Side-chain edits in a minibinder designed against ribosomal RNA large subunit methyltransferase H

The target was ribosomal RNA large subunit methyltransferase H from Saprospiraceae.

Target sequence: MKVHLWAMGASSDEWISEGEKLYVRRIERYMPFEYKCIQPGKSSSDKLKVLSAEASWLQQQFETTPSKIILLDEKGPQLTSEQFSKRLEKWRQGSHKRLVFLIGSAYGYEERVYKMADETLGLSLMTLPHQICRLVFLEQMYRACTILRGESYHHE

Starting binder sequence: SLDKFGPRSFEDLQHARIYYEMMYVLVKSNPELLREAERAFRRDLRASGFSDEDFRAIRARVRREH

Modelled complex:
Amino acid sequence: MKVHLWAMGASSDEWISEGEKLYVRRIERYMPFEYKCIQPGKSSSDKLKVLSAEASWLQQQFETTPSKIILLDEKGPQLTSEQFSKRLEKWRQGSHKRLVFLIGSAYGYEERVYKMADETLGLSLMTLPHQICRLVFLEQMYRACTILRGESYHHE
Amino acid sequence: SLDKFGPRSFEDLQHARIYYEMMYVLVKSNPELLREAERAFRRDLRASGFSDEDFRAIRARVRREH
Repeated sequence: MKVHLWAMGASSDEWISEGEKLYVRRIERYMPFEYKCIQPGKSSSDKLKVLSAEASWLQQQFETTPSKIILLDEKGPQLTSEQFSKRLEKWRQGSHKRLVFLIGSAYGYEERVYKMADETLGLSLMTLPHQICRLVFLEQMYRACTILRGESYHHE
Repeated sequence: SLDKFGPRSFEDLQHARIYYEMMYVLVKSNPELLREAERAFRRDLRASGFSDEDFRAIRARVRREH
């Protein structure tokens, strides 16, 4: 099962993008993994049009390929690194072709996206800027990989 | 525990700097939290085989950029 992180919006600022590439490269040592930023249709300052295009694009993807969909949402359950690593193993043992984590843009998500999601997950009790959320999630994913292999990156 | 036999955190200084930069941006507005986070980072950096000079270079670069 391939694991995906789909971030809604434009590519991250340079220093964040550098970190994203590093962590993606590290995660790929442990499992098939894809990270991409998704910006469907034309740029628009109309938040409703942007959110609608994102939801429609996601709907099309999930209608054609059986996917386990985890929505990153600040109100979702907060997990320790050990709990996240165990949950990741469970999700990957499912029968879906893909495990997809979704990170919203600064606009959040249209209601359809919440209805598509199988589960939600919280990264932090603090509200994080959306590009920082991408980097934090990738670091947490790498940490989960090291925990599952008994490696020294994570302790306590 | 297996984690006590190898480097605890960082494979190279690029990895260390990226982690420090992320940490700094997240906690810089809380001086006590920043102090605690930097103490932990210095410990992990040294355990990874790097020097206090490497820490000072990373900190100076990141603080100048943010």

All structures and effects on binding described here were computed, and none was measured.

The first mutant carried isoleucine in place of Ser9 and serine in place of Glu11, both in the binder's N-terminal loop, and its predicted affinity fell. Glu11 had formed salt bridges with target Arg26 and Arg29, whereas serine offered only a hydrogen bond to Arg26. Ser9 had grazed target Tyr153, and isoleucine found no lasting partner. Losing the charge pairs was the likelier cause, although the edits were not separated. The starting design remained the running best.

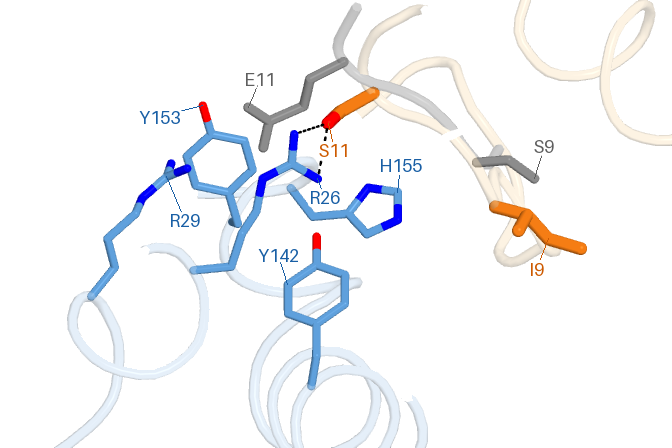
Ser11 and Ile9 near target Arg26, Arg29 and Tyr153, with old side chains in gray, new ones in orange and target residues in blue. In every panel, a dashed line is a polar contact in that particular model; only those that persist from model to model count as bonds in the text.

With alanine in place of Gly6 and phenylalanine in place of Asp12, the binder was far less likely to bind, by the model. Gly6 had only brushed target Ser152, but Asp12 had made a salt bridge with target Arg26, which phenylalanine cannot do. No reliable pose emerged, so neither the new contacts nor the share of each loop edit could be established.

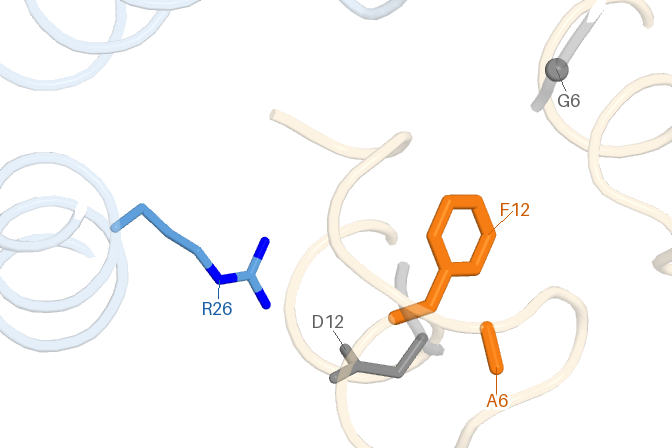
Phe12 and Ala6 with target Arg26, the mutant being laid onto the earlier pose.

Asparagine in place of Leu2, near the binder's N terminus, lowered predicted affinity. Neither side chain touched the target consistently, and the contacts left the result unexplained.

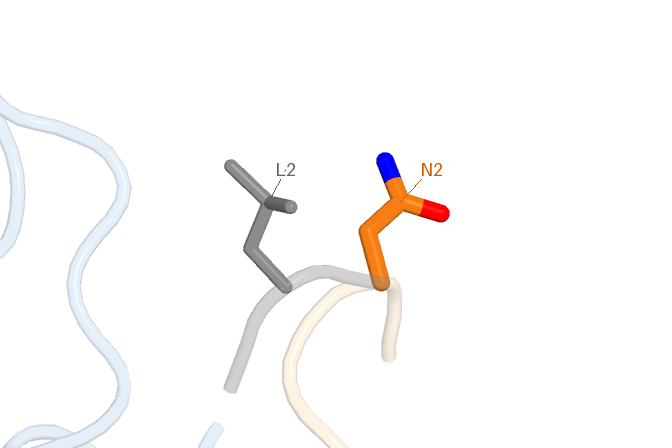
Asparagine in place of Leu2, with the old binder laid onto the new pose and no target residue near enough to draw.

Glutamate in place of Asp3, together with methionine in place of Glu21, brought a steep fall in predicted affinity. In the loop, Asp3 had lightly touched target Ser152, and glutamate held no stable contact. In the first helix, methionine lay against target Trp15 as Glu21 had, while binder Gln14 lost its hydrogen bond to target Glu18. The fall could not be assigned to either edit alone.

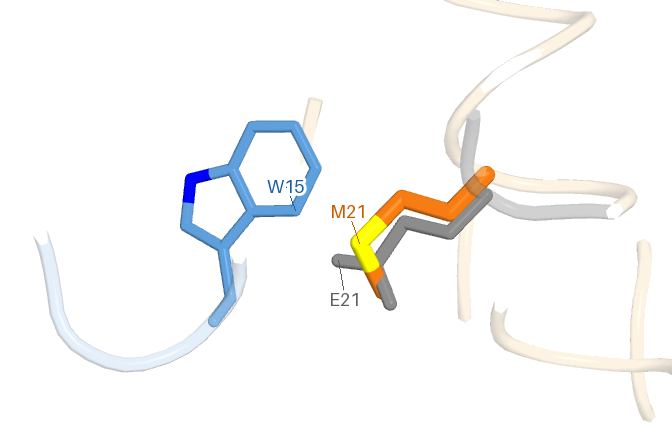
Methionine in place of Glu21, beside target Trp15.

Predicted affinity also dropped sharply with leucine in place of Arg17, in the first helix. Arginine had formed a salt bridge with target Glu18, and the shorter, uncharged leucine found no partner. The hydrogen bond from binder Gln14 to Glu18 disappeared as well, as did the contact of binder Ile18 with target Leu22. The salt bridge therefore appeared to hold this stretch of helix in position.

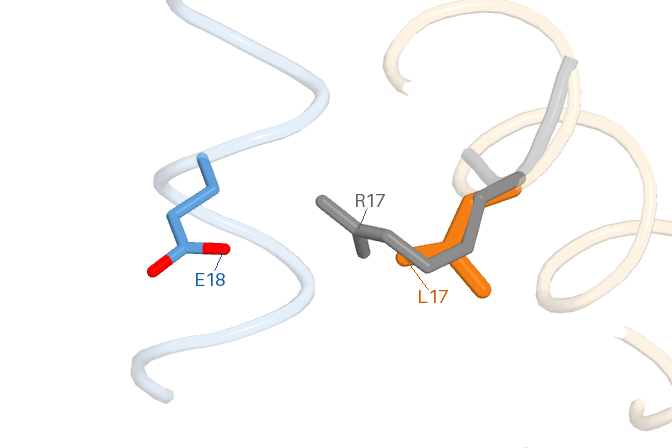
Leucine in place of Arg17, opposite target Glu18.

A mutant with glycine in place of Asp12 and isoleucine in place of Val25 was less likely to bind, by the model. In the first helix, the larger isoleucine kept valine's contact with target Trp15 and also reached Ile132. Glycine, however, gave up the loop's salt bridge to target Arg26. Binder Glu11 stopped resting against that arginine, binder Ile18 left target Leu22, and binder Lys4 came near the like charge of target Arg143. The lost acid plausibly outweighed any extra packing, but neither edit was tested alone.

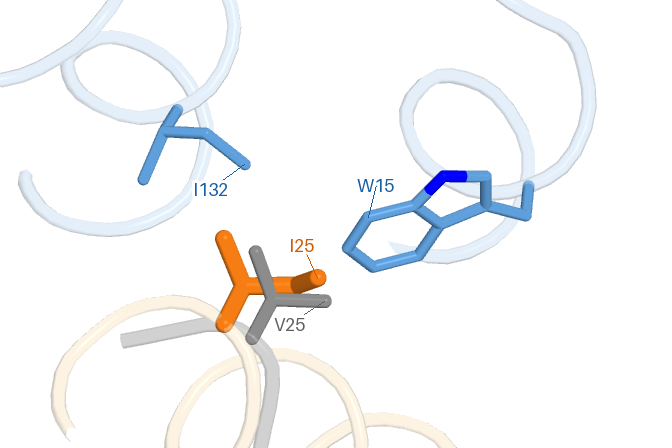
Isoleucine in place of Val25, with target Trp15 and Ile132.

Glutamate in place of His15, early in the first helix, raised predicted affinity. Histidine had touched target Leu22, Tyr23, Arg26 and Tyr153, with a hydrogen bond to Arg26. Glutamate gave up the tyrosines, stayed against Leu22 and Arg26, and turned the hydrogen bond into a salt bridge, while binder Ile18 gained contact with Tyr23. A full negative charge seemed to suit this basic patch better than the broader contact of a mostly neutral ring. This mutant became the running best, and Glu15 was carried forward.

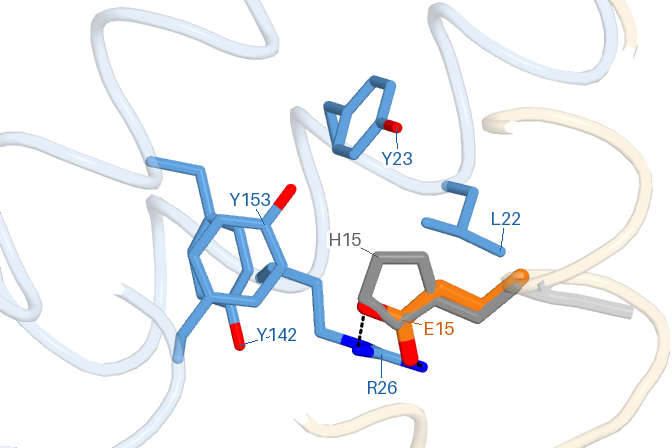
Glutamate in place of His15, among target Leu22, Tyr23, Arg26 and Tyr153.

Glutamate in place of Tyr19, a turn further along the helix, made the binder much less likely to bind, by the model. Tyrosine had rested against target Glu139, and the mutant could not be placed with confidence. The edit presumably both removed a broad packing surface and set one acid against another.

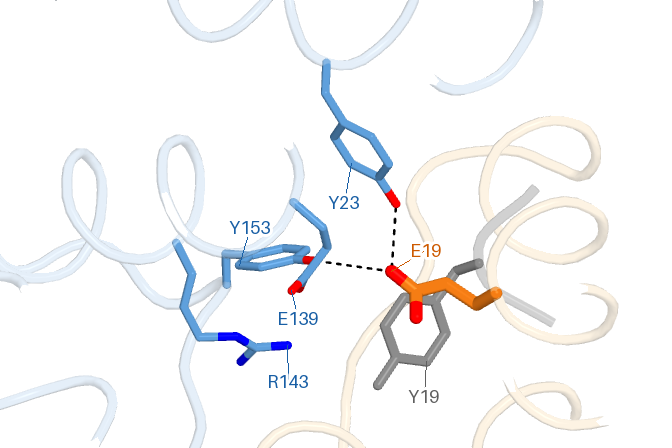
Glutamate in place of Tyr19, near target Tyr23, Glu139, Arg143 and Tyr153.

When the loop received phenylalanine in place of Leu2 and glutamate in place of Gly6, predicted affinity rose. Leucine had lacked a regular partner, whereas the larger ring settled on the hydrophobic target residue Val136. Gly6 had skimmed target His155, whereas glutamate lay against target Ser81 and hydrogen-bonded to it. The pose shifted, binder Ser1 made a backbone hydrogen bond with target Leu79, and binder Asp3 made one through contact with target Ser124. The pair seemed to anchor a previously loose terminus, though their separate contributions were unresolved. Both edits joined Glu15 in the new running best.

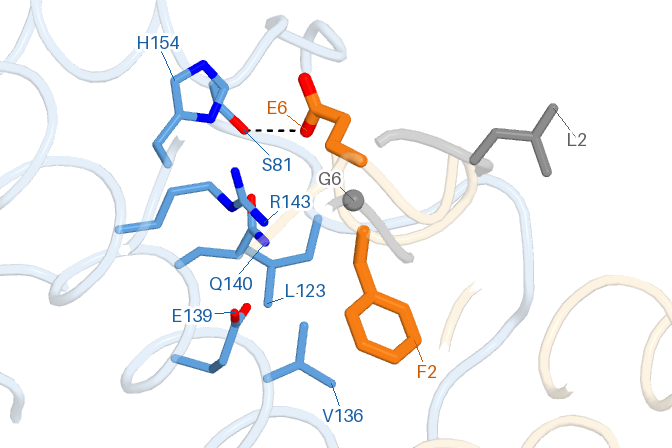
Glu6 and Phe2 with target residues including Ser81, Leu123, Val136 and Arg143.

Predicted affinity fell with glutamine in place of Glu11, an edit that kept the side chain's size but removed its charge. Glutamine still lay against target Arg26 and hydrogen-bonded to target Tyr142, but the salt bridges to Arg26 and Arg29 were gone. New contacts from binder Pro7 and Ser9 to target His155 did not compensate. In agreement with the earlier serine, this pointed to charge as the requirement at position 11.

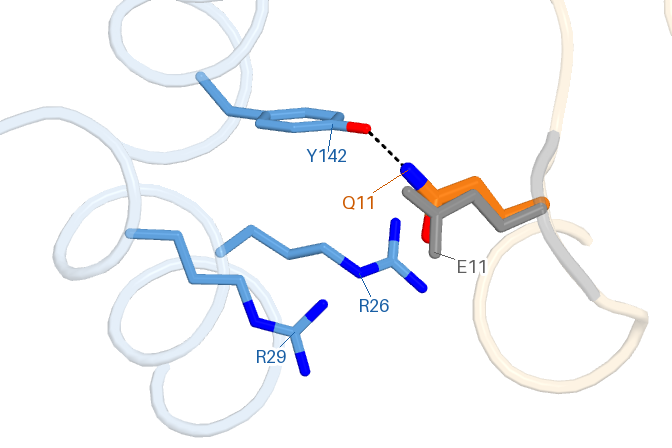
Glutamine in place of Glu11, with target Arg26, Arg29 and Tyr142.

The next mutant had arginine in place of Gln14 and histidine in place of Glu15, and was less likely to bind, by the model. Gln14 had hydrogen-bonded to target Glu18 and touched Leu22; arginine formed a salt bridge with Glu18 but approached the positive charge of target Arg25. Histidine kept Leu22 and regained Tyr23 on the target, but reduced the salt bridge with Arg26 to a hydrogen bond. Binder Glu6 paired with target Arg143, while binder Asp3 lost its hold on target Ser124 and the Leu125 backbone.

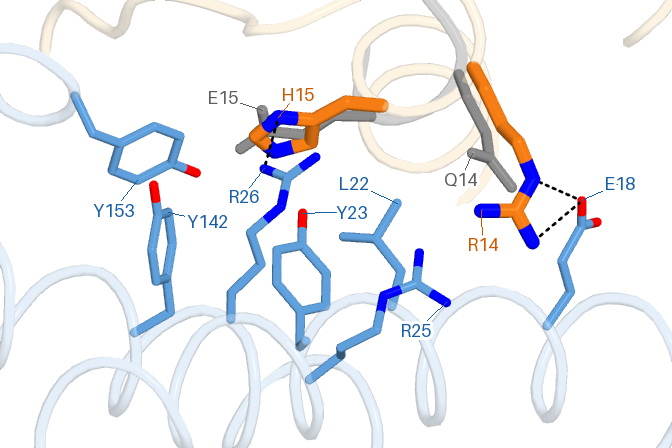
His15 and Arg14 with target Glu18, Leu22, Tyr23, Arg25 and Arg26.

On its own, histidine in place of Glu15 likewise lowered predicted affinity. The ring touched target Leu22, Tyr23, Arg26 and Tyr153 and hydrogen-bonded to Tyr23 and Arg26, but the salt bridge was absent, and binder Asp3 again left target Ser124. This reversal could account for the preceding result, and it supported the inference that charge mattered more here than breadth of contact.

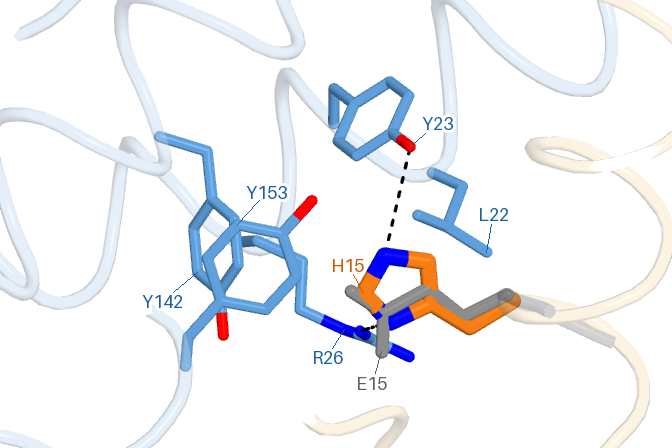
Histidine in place of Glu15, among target Leu22, Tyr23, Arg26 and Tyr153.

Valine in place of Glu21 caused a large fall in predicted affinity. Both residues lay against target Trp15, so the local contacts did not explain it, although distant binder Asp3 parted from target Ser124 and Leu125. Valine is a poor helix former, but methionine is a good one and had also appeared here in a much poorer mutant. If the two results shared a cause, it was more probably the loss of the polar, charged carboxylate.

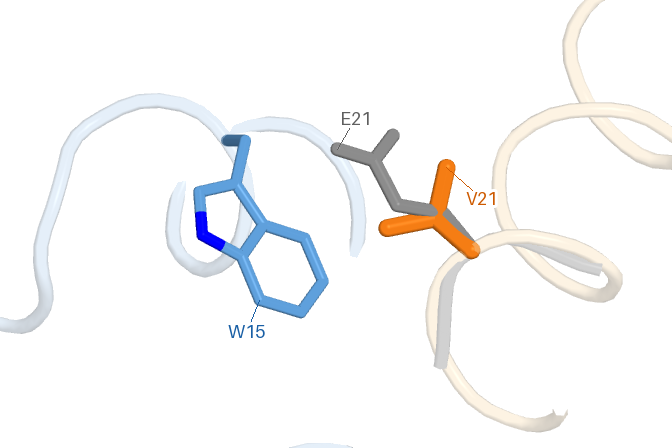
Valine in place of Glu21, beside target Trp15.

With asparagine in place of Glu6, the model judged the binder less likely to bind. The shorter, neutral side chain lost glutamate's packing and hydrogen bond at target Ser81 and made only a glancing contact with target Arg143. Binder Asp3 also let go of target Ser124 and Leu125. Glutamate's reach, its charge or both thus seemed to help secure the loop.

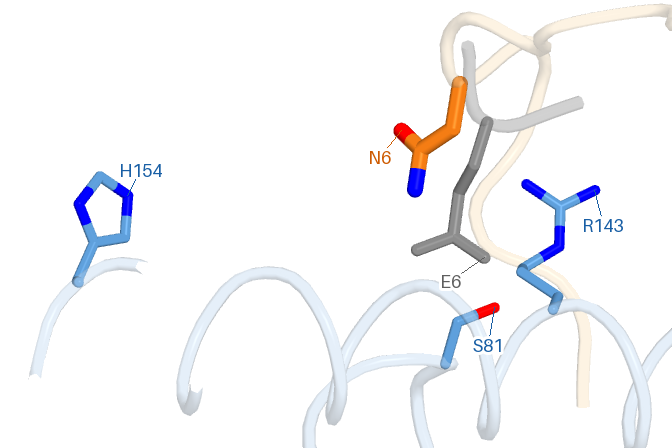
Asparagine in place of Glu6, near target Ser81, Arg143 and His154.

Arginine in place of Ser9 left predicted affinity essentially unchanged. Serine had scarcely met target Tyr153, whereas Arg9 lay against it and formed a backbone hydrogen bond with it. Binder Phe2 added another to target Leu123. These additions along the loop brought no evident benefit, and the edit was not kept.

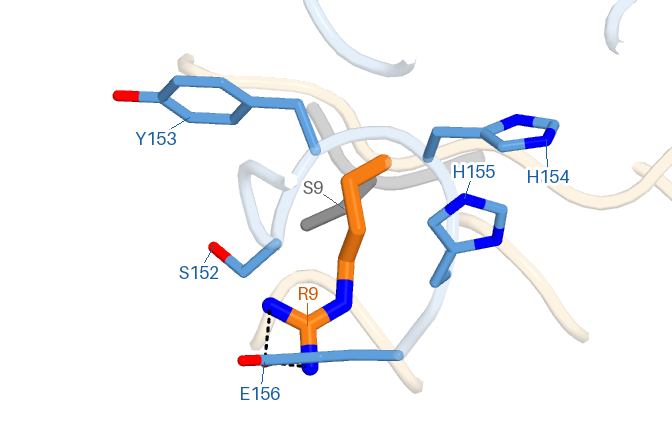
Arginine in place of Ser9, alongside target residues Ser152 to Glu156.

A mutant combining arginine in place of Gln14 with alanine in place of Glu65 was about as likely to bind as the running best, by the model. Position 65, in the binder's third helix, stayed clear of the target with either residue. Arg14 again traded glutamine's hydrogen bond to target Glu18 and contact with Leu22 for a salt bridge to Glu18, close to target Arg25. Attraction and repulsion may have roughly cancelled, and neither edit was carried forward.

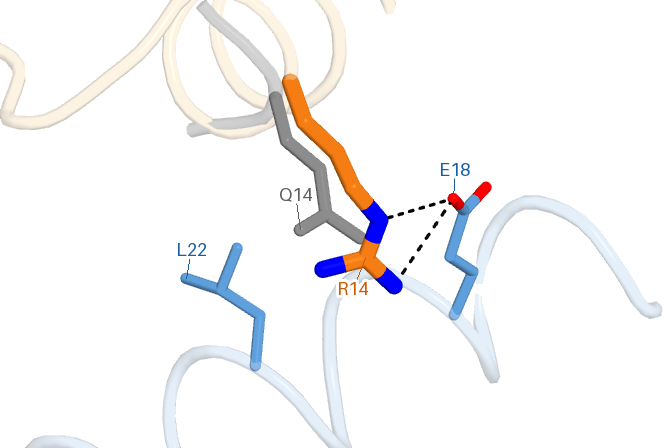
Arginine in place of Gln14, with target Glu18 and Leu22.

Predicted affinity held steady with threonine in place of Val27. Neither of these similarly sized residues in the first helix engaged the target, which probably explained why the added hydroxyl made little difference. Valine was retained.

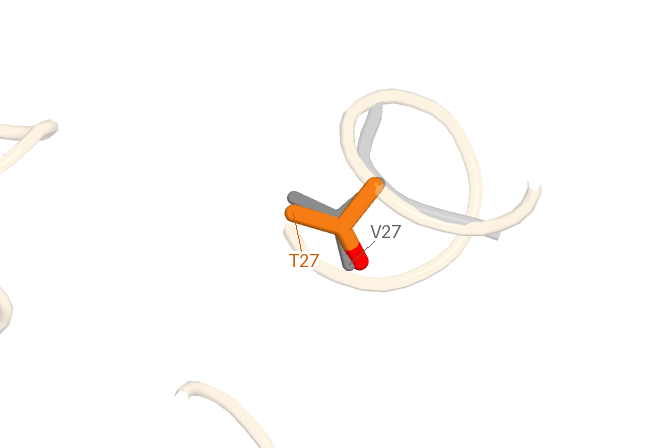
Threonine in place of Val27, with no target residue near enough to draw.

Phenylalanine in place of Tyr19 made no appreciable difference to predicted affinity. Its ring rested on target Glu139 as tyrosine's had. Considered beside the glutamate mutant, this suggested that the hydroxyl was dispensable and that an uncharged aromatic ring sufficed. The running best kept its tyrosine.

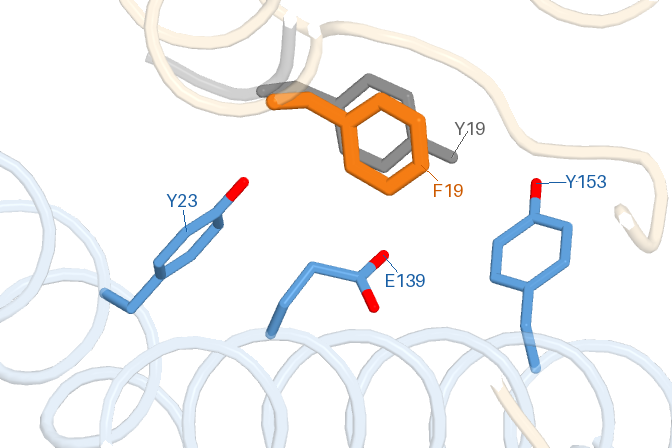
Phenylalanine in place of Tyr19, with target Tyr23, Glu139 and Tyr153.

The best design overall carried phenylalanine in place of Leu2, glutamate in place of Gly6 and glutamate in place of His15. Its interface was predicted with confidence, and by the model it was far more likely to bind than the starting design.

Final binder sequence: SFDKFEPRSFEDLQEARIYYEMMYVLVKSNPELLREAERAFRRDLRASGFSDEDFRAIRARVRREH

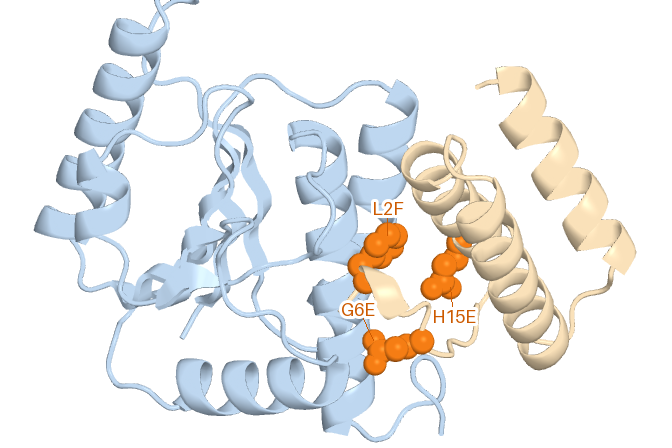
The whole final complex, with the target in pale blue, the binder in pale orange and the side chains that differ from the start as orange spheres.

Taken together, the predictions favored a binder whose charges complemented the target helix bearing Glu18, Arg26 and Arg29. Binder Glu11, Asp12 and Glu15 gathered around Arg26, with Glu11 also reaching Arg29, and binder Arg17 paired with Glu18, assisted by Gln14. The evidence was direct for positions 11, 15 and 17, but came only from paired edits for Asp12.

Beside these charges, the modelled interface used nonpolar side chains: binder Ile18 against target Leu22 and Tyr23, Met22 against target Leu135 and Val136, Val25 against target Trp15, and Leu26 against target Leu128 and Ile132. Of these, only Val25 was edited. The predictions accepted either tyrosine or phenylalanine at binder position 19 and preferred glutamate at position 21, despite its aromatic partner, target Trp15. They also favored an anchored N-terminal loop, with binder Phe2 on target Val136, Glu6 at target Ser81 and Asp3 at target Ser124, while binder Arg8 paired with target Glu139.

The predictions argued against removing the acids that faced target Arg26 and Arg29 or the arginine that faced target Glu18, placing an acid opposite target Glu139, making binder position 21 hydrophobic, or replacing binder Glu6 with a shorter, neutral residue. Additional contacts alone did not reliably raise predicted affinity, and the designs the model preferred were those that kept these charge pairs intact.